User: The target is molybdopterin-guanine dinucleotide biosynthesis protein MobA from Reinekea.

Target sequence: MSAAILLLSGGRSTRMGQDKATLAWAGQSLLSWQRHRFERAGSRVLCGLSDRFADYPGPLAGIDSACAACPDLEGFVVVPVDMPSLSSAAVQYLARQGAEKQRLSAFVGHPMPLYVPNSPAIAQLLARWLADPEGPRSVTALIEHQDGQWLAPEPYQNELTNINTPDQWRHFLAGELHP

Starting minibinder: SEQEKREARELLEKFLKQFQELKARTKNPDVREMAEIFIEVIKKALEKGLIPSERFVDRAEHVLAAAQ

Structure prediction before any mutation:
Amino acid sequence: MSAAILLLSGGRSTRMGQDKATLAWAGQSLLSWQRHRFERAGSRVLCGLSDRFADYPGPLAGIDSACAACPDLEGFVVVPVDMPSLSSAAVQYLARQGAEKQRLSAFVGHPMPLYVPNSPAIAQLLARWLADPEGPRSVTALIEHQDGQWLAPEPYQNELTNINTPDQWRHFLAGELHP
Amino acid sequence: SEQEKREARELLEKFLKQFQELKARTKNPDVREMAEIFIEVIKKALEKGLIPSERFVDRAEHVLAAAQ
Repeated sequence: MSAAILLLSGGRSTRMGQDKATLAWAGQSLLSWQRHRFERAGSRVLCGLSDRFADYPGPLAGIDSACAACPDLEGFVVVPVDMPSLSSAAVQYLARQGAEKQRLSAFVGHPMPLYVPNSPAIAQLLARWLADPEGPRSVTALIEHQDGQWLAPEPYQNELTNINTPDQWRHFLAGELHP
Repeated sequence: SEQEKREARELLEKFLKQFQELKARTKNPDVREMAEIFIEVIKKALEKGLIPSERFVDRAEHVLAAAQ
């Protein structure tokens, strides 16, 4: 069974200054494309969920929303929209490793993609953090607080690249053309 | 195979025309920039006789459809 995926659009830098305006051009088209390609690979894809804490933009709010909206899922992998090189194989590997131990799991150096076990403990923790204006907001803080797993990124290390600029997109597309 | 190279060339030429038309008609600067990236990459691929991956084709088709 393919793991369920939570697609998170927009990093915290999507509204930073004028130089970040070029990232918006990838937004809806990239989100839609990422959804379709993971669905074609057999994954249930969650995106566009209503946040219970709408004034707390960020990845933890999205994770909280997925836990609340889909209590039937044992767990899911959080995938950032701006990683178009990320393969379904990498996602399934991460999910298998995390589900075996029932632990938050990510690759060393990359807090996303992230396997999240959908447990009451994690849901309660996120609710407490998000209700507290001074609560932690980083994915790394969640992983470390819950004694999560940091997995070696091999052989997937080259798939963990965020693509945000026109030059990065040129490079990505050129790599999809072969002799 | 030579057949694969012919089919790839025909497909890339079709995409090139579609992205050139999209670049010319769109009023969205984000769509225009994406179209220009595809035009640039496709022209180089045609010069070198390259074959697009399934992922390239799927991305190109998705962008063209989304920009309608």

Expert: All structures and outcomes here come from a structure prediction model, so real binding may differ.

User: What does E33L do to the binder?

Expert: It is predicted to be neutral. Glu33, in the binder's second helix, rests against the target's Pro166, which leucine only grazes. That contact seems dispensable, and the starting sequence remains the working design.

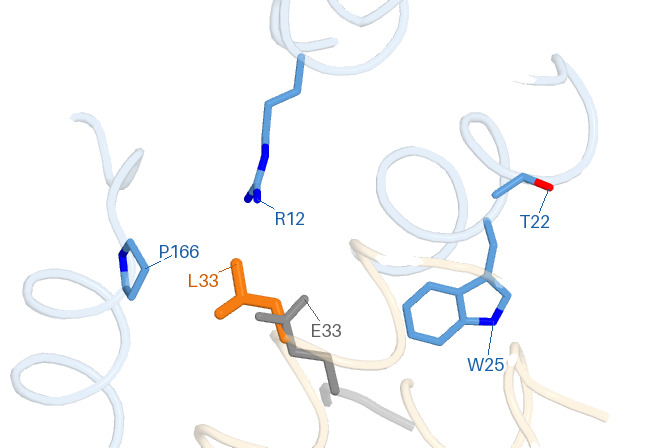
Close-up of E33L near the target's Arg12, Thr22, Trp25 and Pro166, with the old side chain gray, the new one orange and target residues blue. Only one of the repeated predictions is pictured each time, with dashes for its possible hydrogen bonds; some don't hold up in repeat predictions, and the text doesn't count them.

User: How about A45Q, in the same helix?

Expert: This mutant is expected to be a weaker binder. Glutamine touches the target's Leu177 just as alanine does, while the binder's Met34 loses the target's Trp25. A long polar side chain may fit poorly beside that leucine, so Ala45 stays.

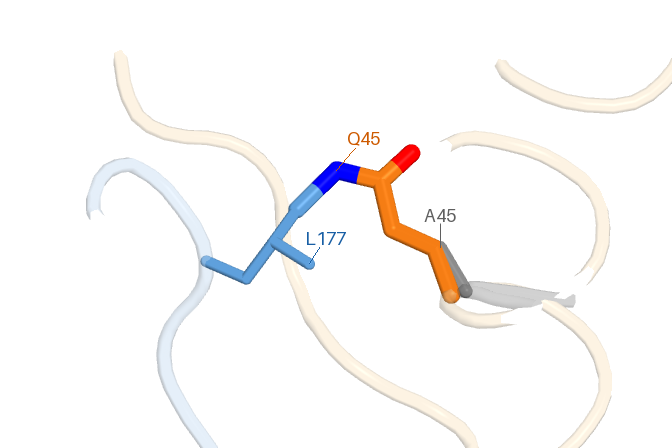
Close-up of A45Q with the target's Leu177.

User: What if R55L and H62L are made together in the third helix?

Expert: The pair is predicted to be deleterious and is dropped. Leu55 still meets the target's Trp33 and Glu176, but lacks arginine's salt bridge to Glu176 and its contact with Phe172. Leu62 also keeps Trp33, but cannot make histidine's hydrogen bonds to the target's Ser32 and the Trp33 backbone. Either substitution could be responsible.

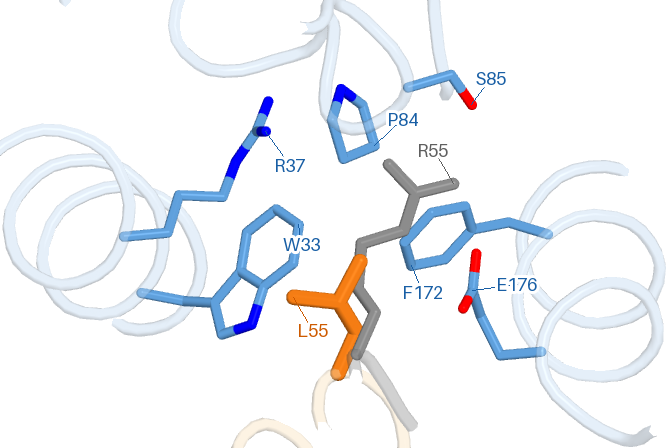
Close-up of R55L with the target's Trp33, Arg37, Phe172 and Glu176.

User: And R55S on its own?

Expert: The model finds it about as likely to bind, so Arg55 stays. Serine trades the salt bridge for a hydrogen bond to the target's Glu176 and gives up Trp33 and Phe172, but it also removes a positive charge near the target's Arg37. Arginine evidently isn't essential. That points toward His62 in the double mutant, although Leu55 could carry its own cost.

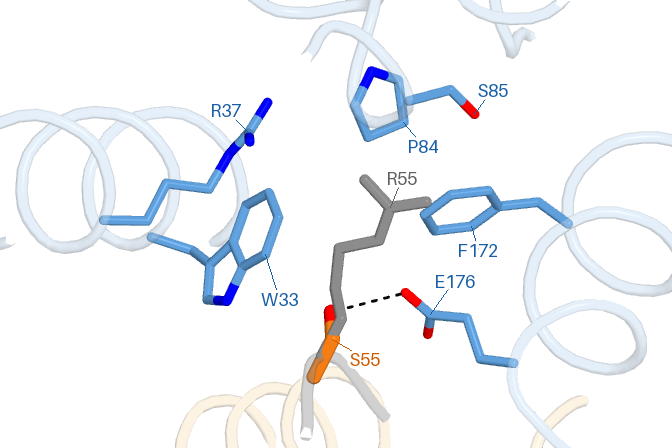
Close-up of R55S with the target's Trp33, Arg37, Phe172 and Glu176.

User: What happens with F56E?

Expert: The mutant is far less likely to bind, by the model, and is discarded. The binder's Phe56 lies against the target's Leu173, Glu176 and Leu177. With glutamate, the binder can't be placed reliably at all. Putting a negative charge against two leucines and another glutamate probably disrupts a central hydrophobic contact.

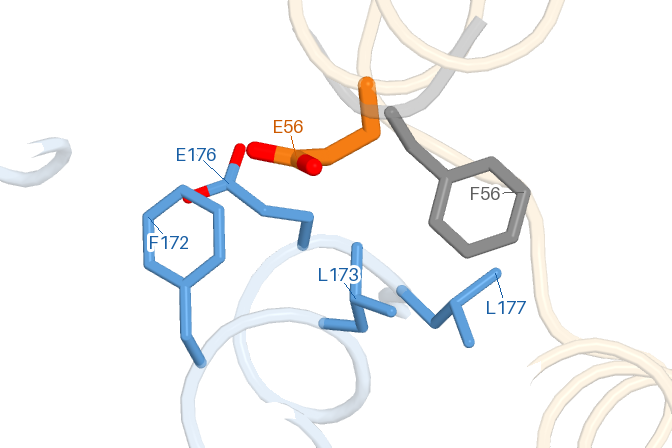
Close-up of F56E, laid onto the earlier design's pose, with the target's Phe172, Leu173, Glu176 and Leu177.

User: What about I51T, in the loop before the third helix?

Expert: It is predicted to be beneficial, and this mutant becomes the working design. Both isoleucine and threonine form a backbone-to-backbone hydrogen bond with the target's His178, so the contacts don't explain the gain. A smaller, more polar side chain may simply suit this loop.

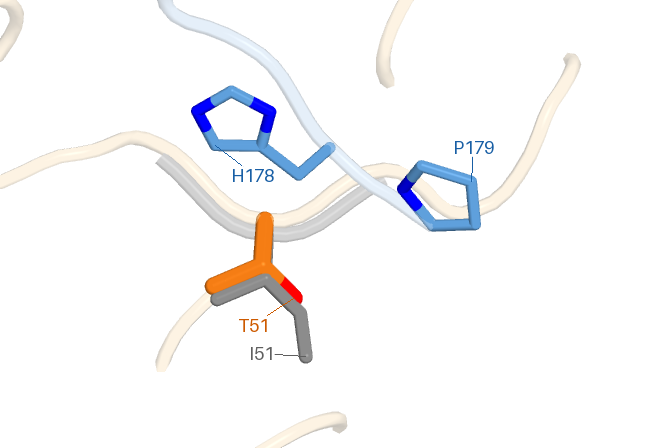
Close-up of I51T with the target's His178 and Pro179.

User: Does A67G, near the binder's C-terminus, matter?

Expert: Predicted binding is essentially unchanged. Alanine and glycine both just brush the target's Trp25, so the methyl group seems to add little. The binder's His62 also loses its hydrogen bond to the target's Ser32 without evident cost. Ala67 is retained.

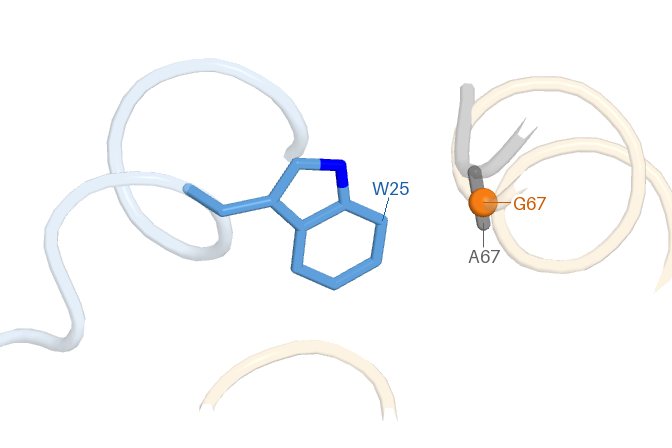
Close-up of A67G with the target's Trp25.

User: How does N28D fare?

Expert: A weaker binder is expected, so it is set aside. Asn28, in the loop before the binder's second helix, only skims the target's Trp25, and aspartate makes no lasting contact. Farther off, the binder's Arg55 loses a hydrogen bond to the backbone of the target's Ser85. The added charge may unsettle the loop, but these small changes offer no firm explanation.

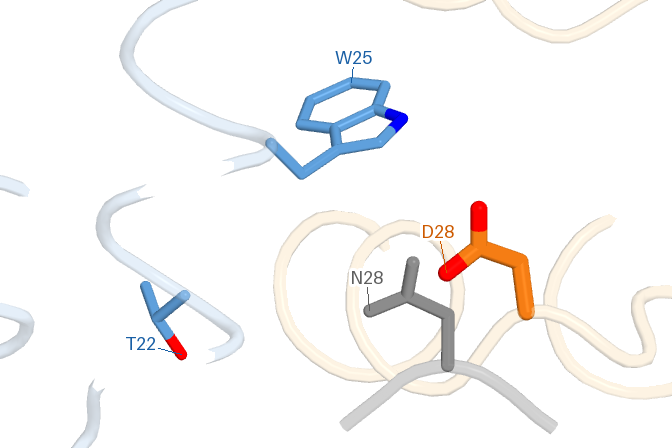
Close-up of N28D with the target's Thr22 and Trp25.

User: What do R59F and A66E do together?

Expert: They make the design more likely to bind, by the model, and both enter the working design. In the binder's third helix, Arg59 touches only the target's Trp33 at this stage, whereas phenylalanine reaches Trp33, Trp169, Phe172 and Leu173, a hydrophobic cluster well suited to an aromatic ring. Ala66 has a backbone hydrogen bond to the target's Trp25, while Glu66 instead hydrogen-bonds to Ser29 and Ser32. This mutant alone can't divide the credit.

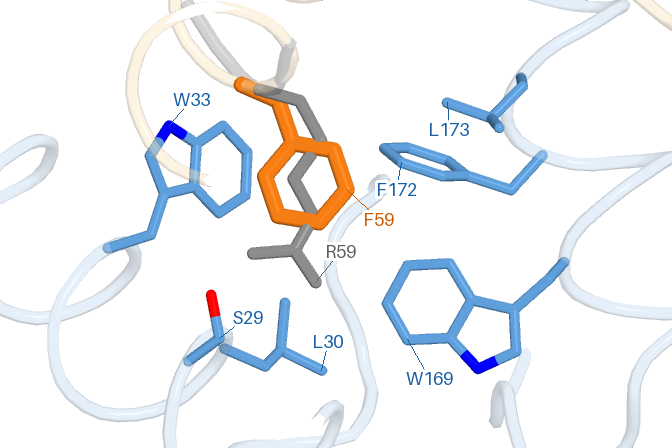
Close-up of R59F with the target's Trp33, Trp169, Phe172 and Leu173.

User: Suppose E33K is combined with the reversal E66A?

Expert: The combination is predicted to be neutral and isn't adopted. Glu33 only grazes the target, while Lys33 lies against its Thr22 but brings a like charge near its Arg170. Ala66 gives up the hydrogen bonds to the target's two serines. Unless the substitutions offset each other, this suggests that Phe59 supplies most of the preceding gain.

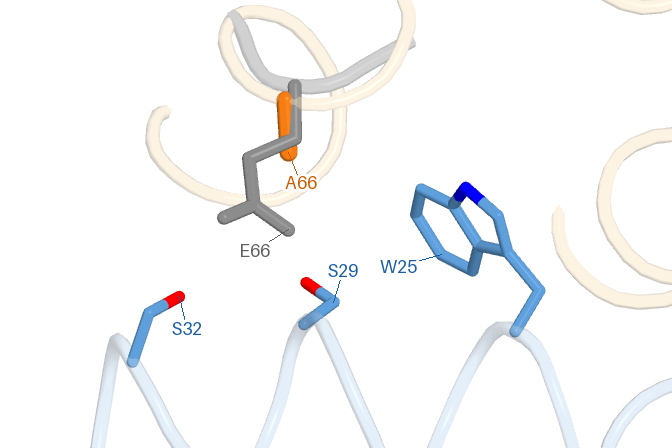
Close-up of E66A with the target's Trp25, Ser29 and Ser32.

User: And D30H with A45N?

Expert: This mutant is about as likely to bind as the working design, by the model, so neither is kept. The binder's Asp30 touches the target's Thr22 and Trp25 and hydrogen-bonds to the Trp25 backbone, whereas histidine makes only a glancing contact with Trp25. Asn45 maintains the contact with the target's Leu177. Being shorter than glutamine, it may fit more easily, though the paired substitution clouds that comparison.

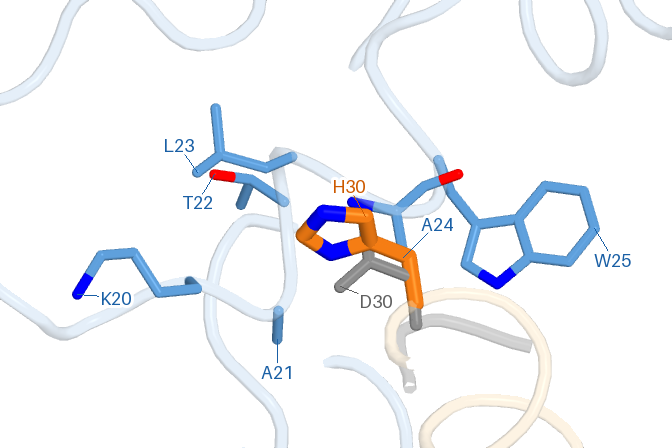
Close-up of D30H with the target's Lys20 through Trp25.

User: What is the effect of E47A?

Expert: It is predicted to make no real difference. Neither glutamate nor alanine at this spot in the binder's second helix makes a persistent contact with the target, which probably explains the tolerance. Glu47 stays.

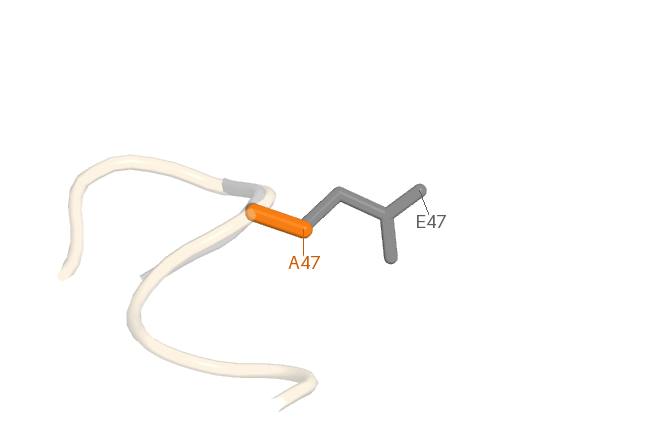
Close-up of E47A, with no target residue near enough to be drawn.

User: How about D30E?

Expert: The mutant is expected to be a stronger binder and becomes the working design. Aspartate engages the target's Thr22 and Trp25, while glutamate, one carbon longer, touches Ala26 and hydrogen-bonds to its backbone. The binder's Glu66 also swaps its bonds to the serines for a backbone hydrogen bond to the target's Trp25. The extra reach may let this end of the interface settle more comfortably.

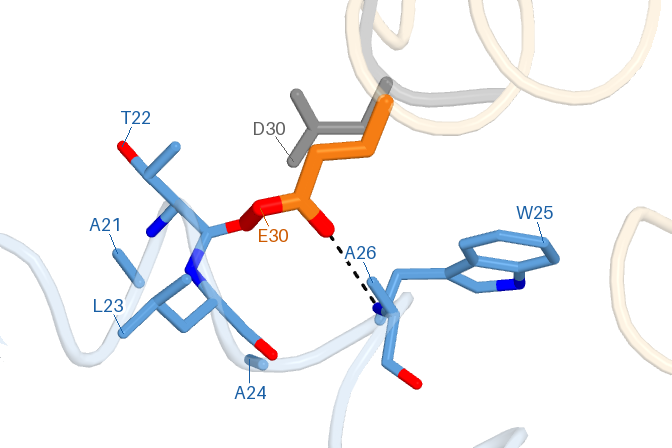
Close-up of D30E with the target's Ala21 through Ala26.

User: What comes of M34L plus F38Y in the second helix?

Expert: Together they are predicted to be deleterious, and both are left out. Leu34 keeps methionine's contact with the target's Trp169 and adds Trp25, and Tyr38 meets the target's Leu173 as phenylalanine does. However, the binder's Phe59 loses Leu173, and its Glu30 loses the hydrogen bond to the target's Ala26. Leucine's branching or tyrosine's hydroxyl may shift the packing, but their effects can't be separated.

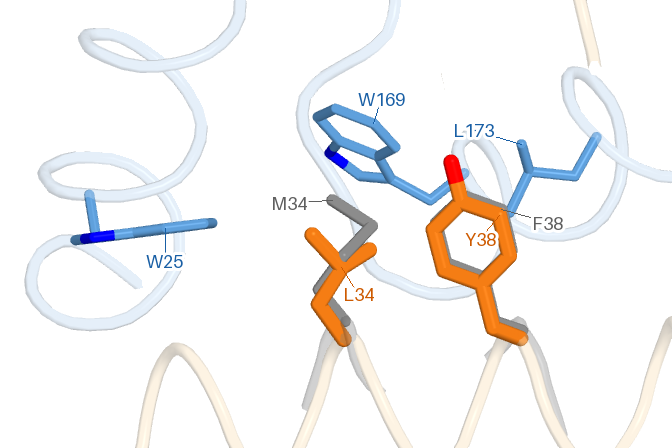
Close-up of M34L and F38Y with the target's Trp25, Trp169 and Leu173.

User: What does E30L do?

Expert: It leaves the design less likely to bind, by the model, so Glu30 stays. Leucine touches the target's Thr22, Trp25 and Ala26, but cannot form glutamate's hydrogen bond to the Ala26 backbone. The binder's Glu66 also loses its backbone bond to the target's Trp25. A well-placed polar bond seems to be worth more here than broader hydrophobic contact.

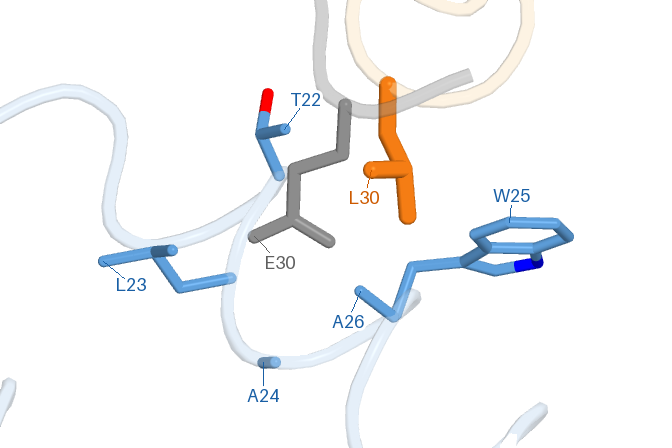
Close-up of E30L with the target's Thr22 through Ala26.

User: Which design is best overall?

Expert: The one carrying D30E, I51T, R59F and A66E. It is predicted to be far more likely to bind than the starting design, with a confidently modelled interface.

Final sequence: SEQEKREARELLEKFLKQFQELKARTKNPEVREMAEIFIEVIKKALEKGLTPSERFVDFAEHVLAEAQ

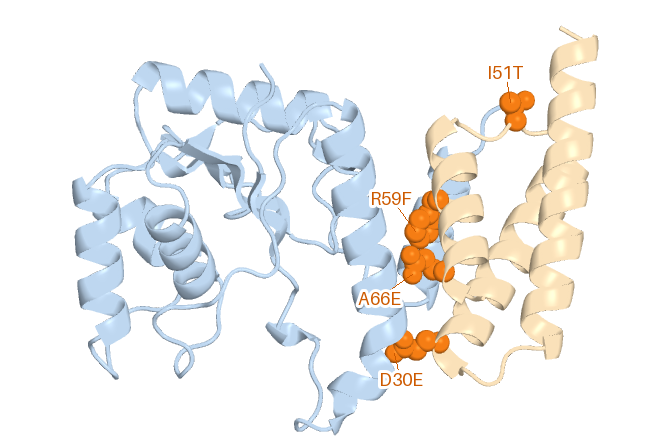
The whole final complex, with the target pale blue, the binder pale orange and side chains that differ from the start as orange spheres.

User: What does this target want from a binder?

Expert: The predictions favor a hydrophobic core over the target's Trp33, Trp169, Phe172, Leu173 and Leu177. The binder's Phe56 has the clearest support, and Phe59 probably strengthens that core. Its Met34, Ile37, Phe38, Val41, Ala45 and Leu50 extend the nonpolar surface, though most of these aren't tested individually.

Around the core, the model favors glutamate at binder position 30, reaching the backbone of the target's Ala26, and threonine at 51, in a loop whose backbone pairs with the target's Glu176 and His178. The binder's His62 and Asn28 look worth keeping, and its Glu40 forms an untested salt bridge with the target's Arg170. Binder positions 33, 47, 55, 66 and 67 seem more forgiving.

The predictions argue most strongly against a negative charge at binder position 56. They also disfavor glutamine at 45, aspartate at 28, leucine in place of Glu30, leucines at both 55 and 62, and Leu34 combined with Tyr38.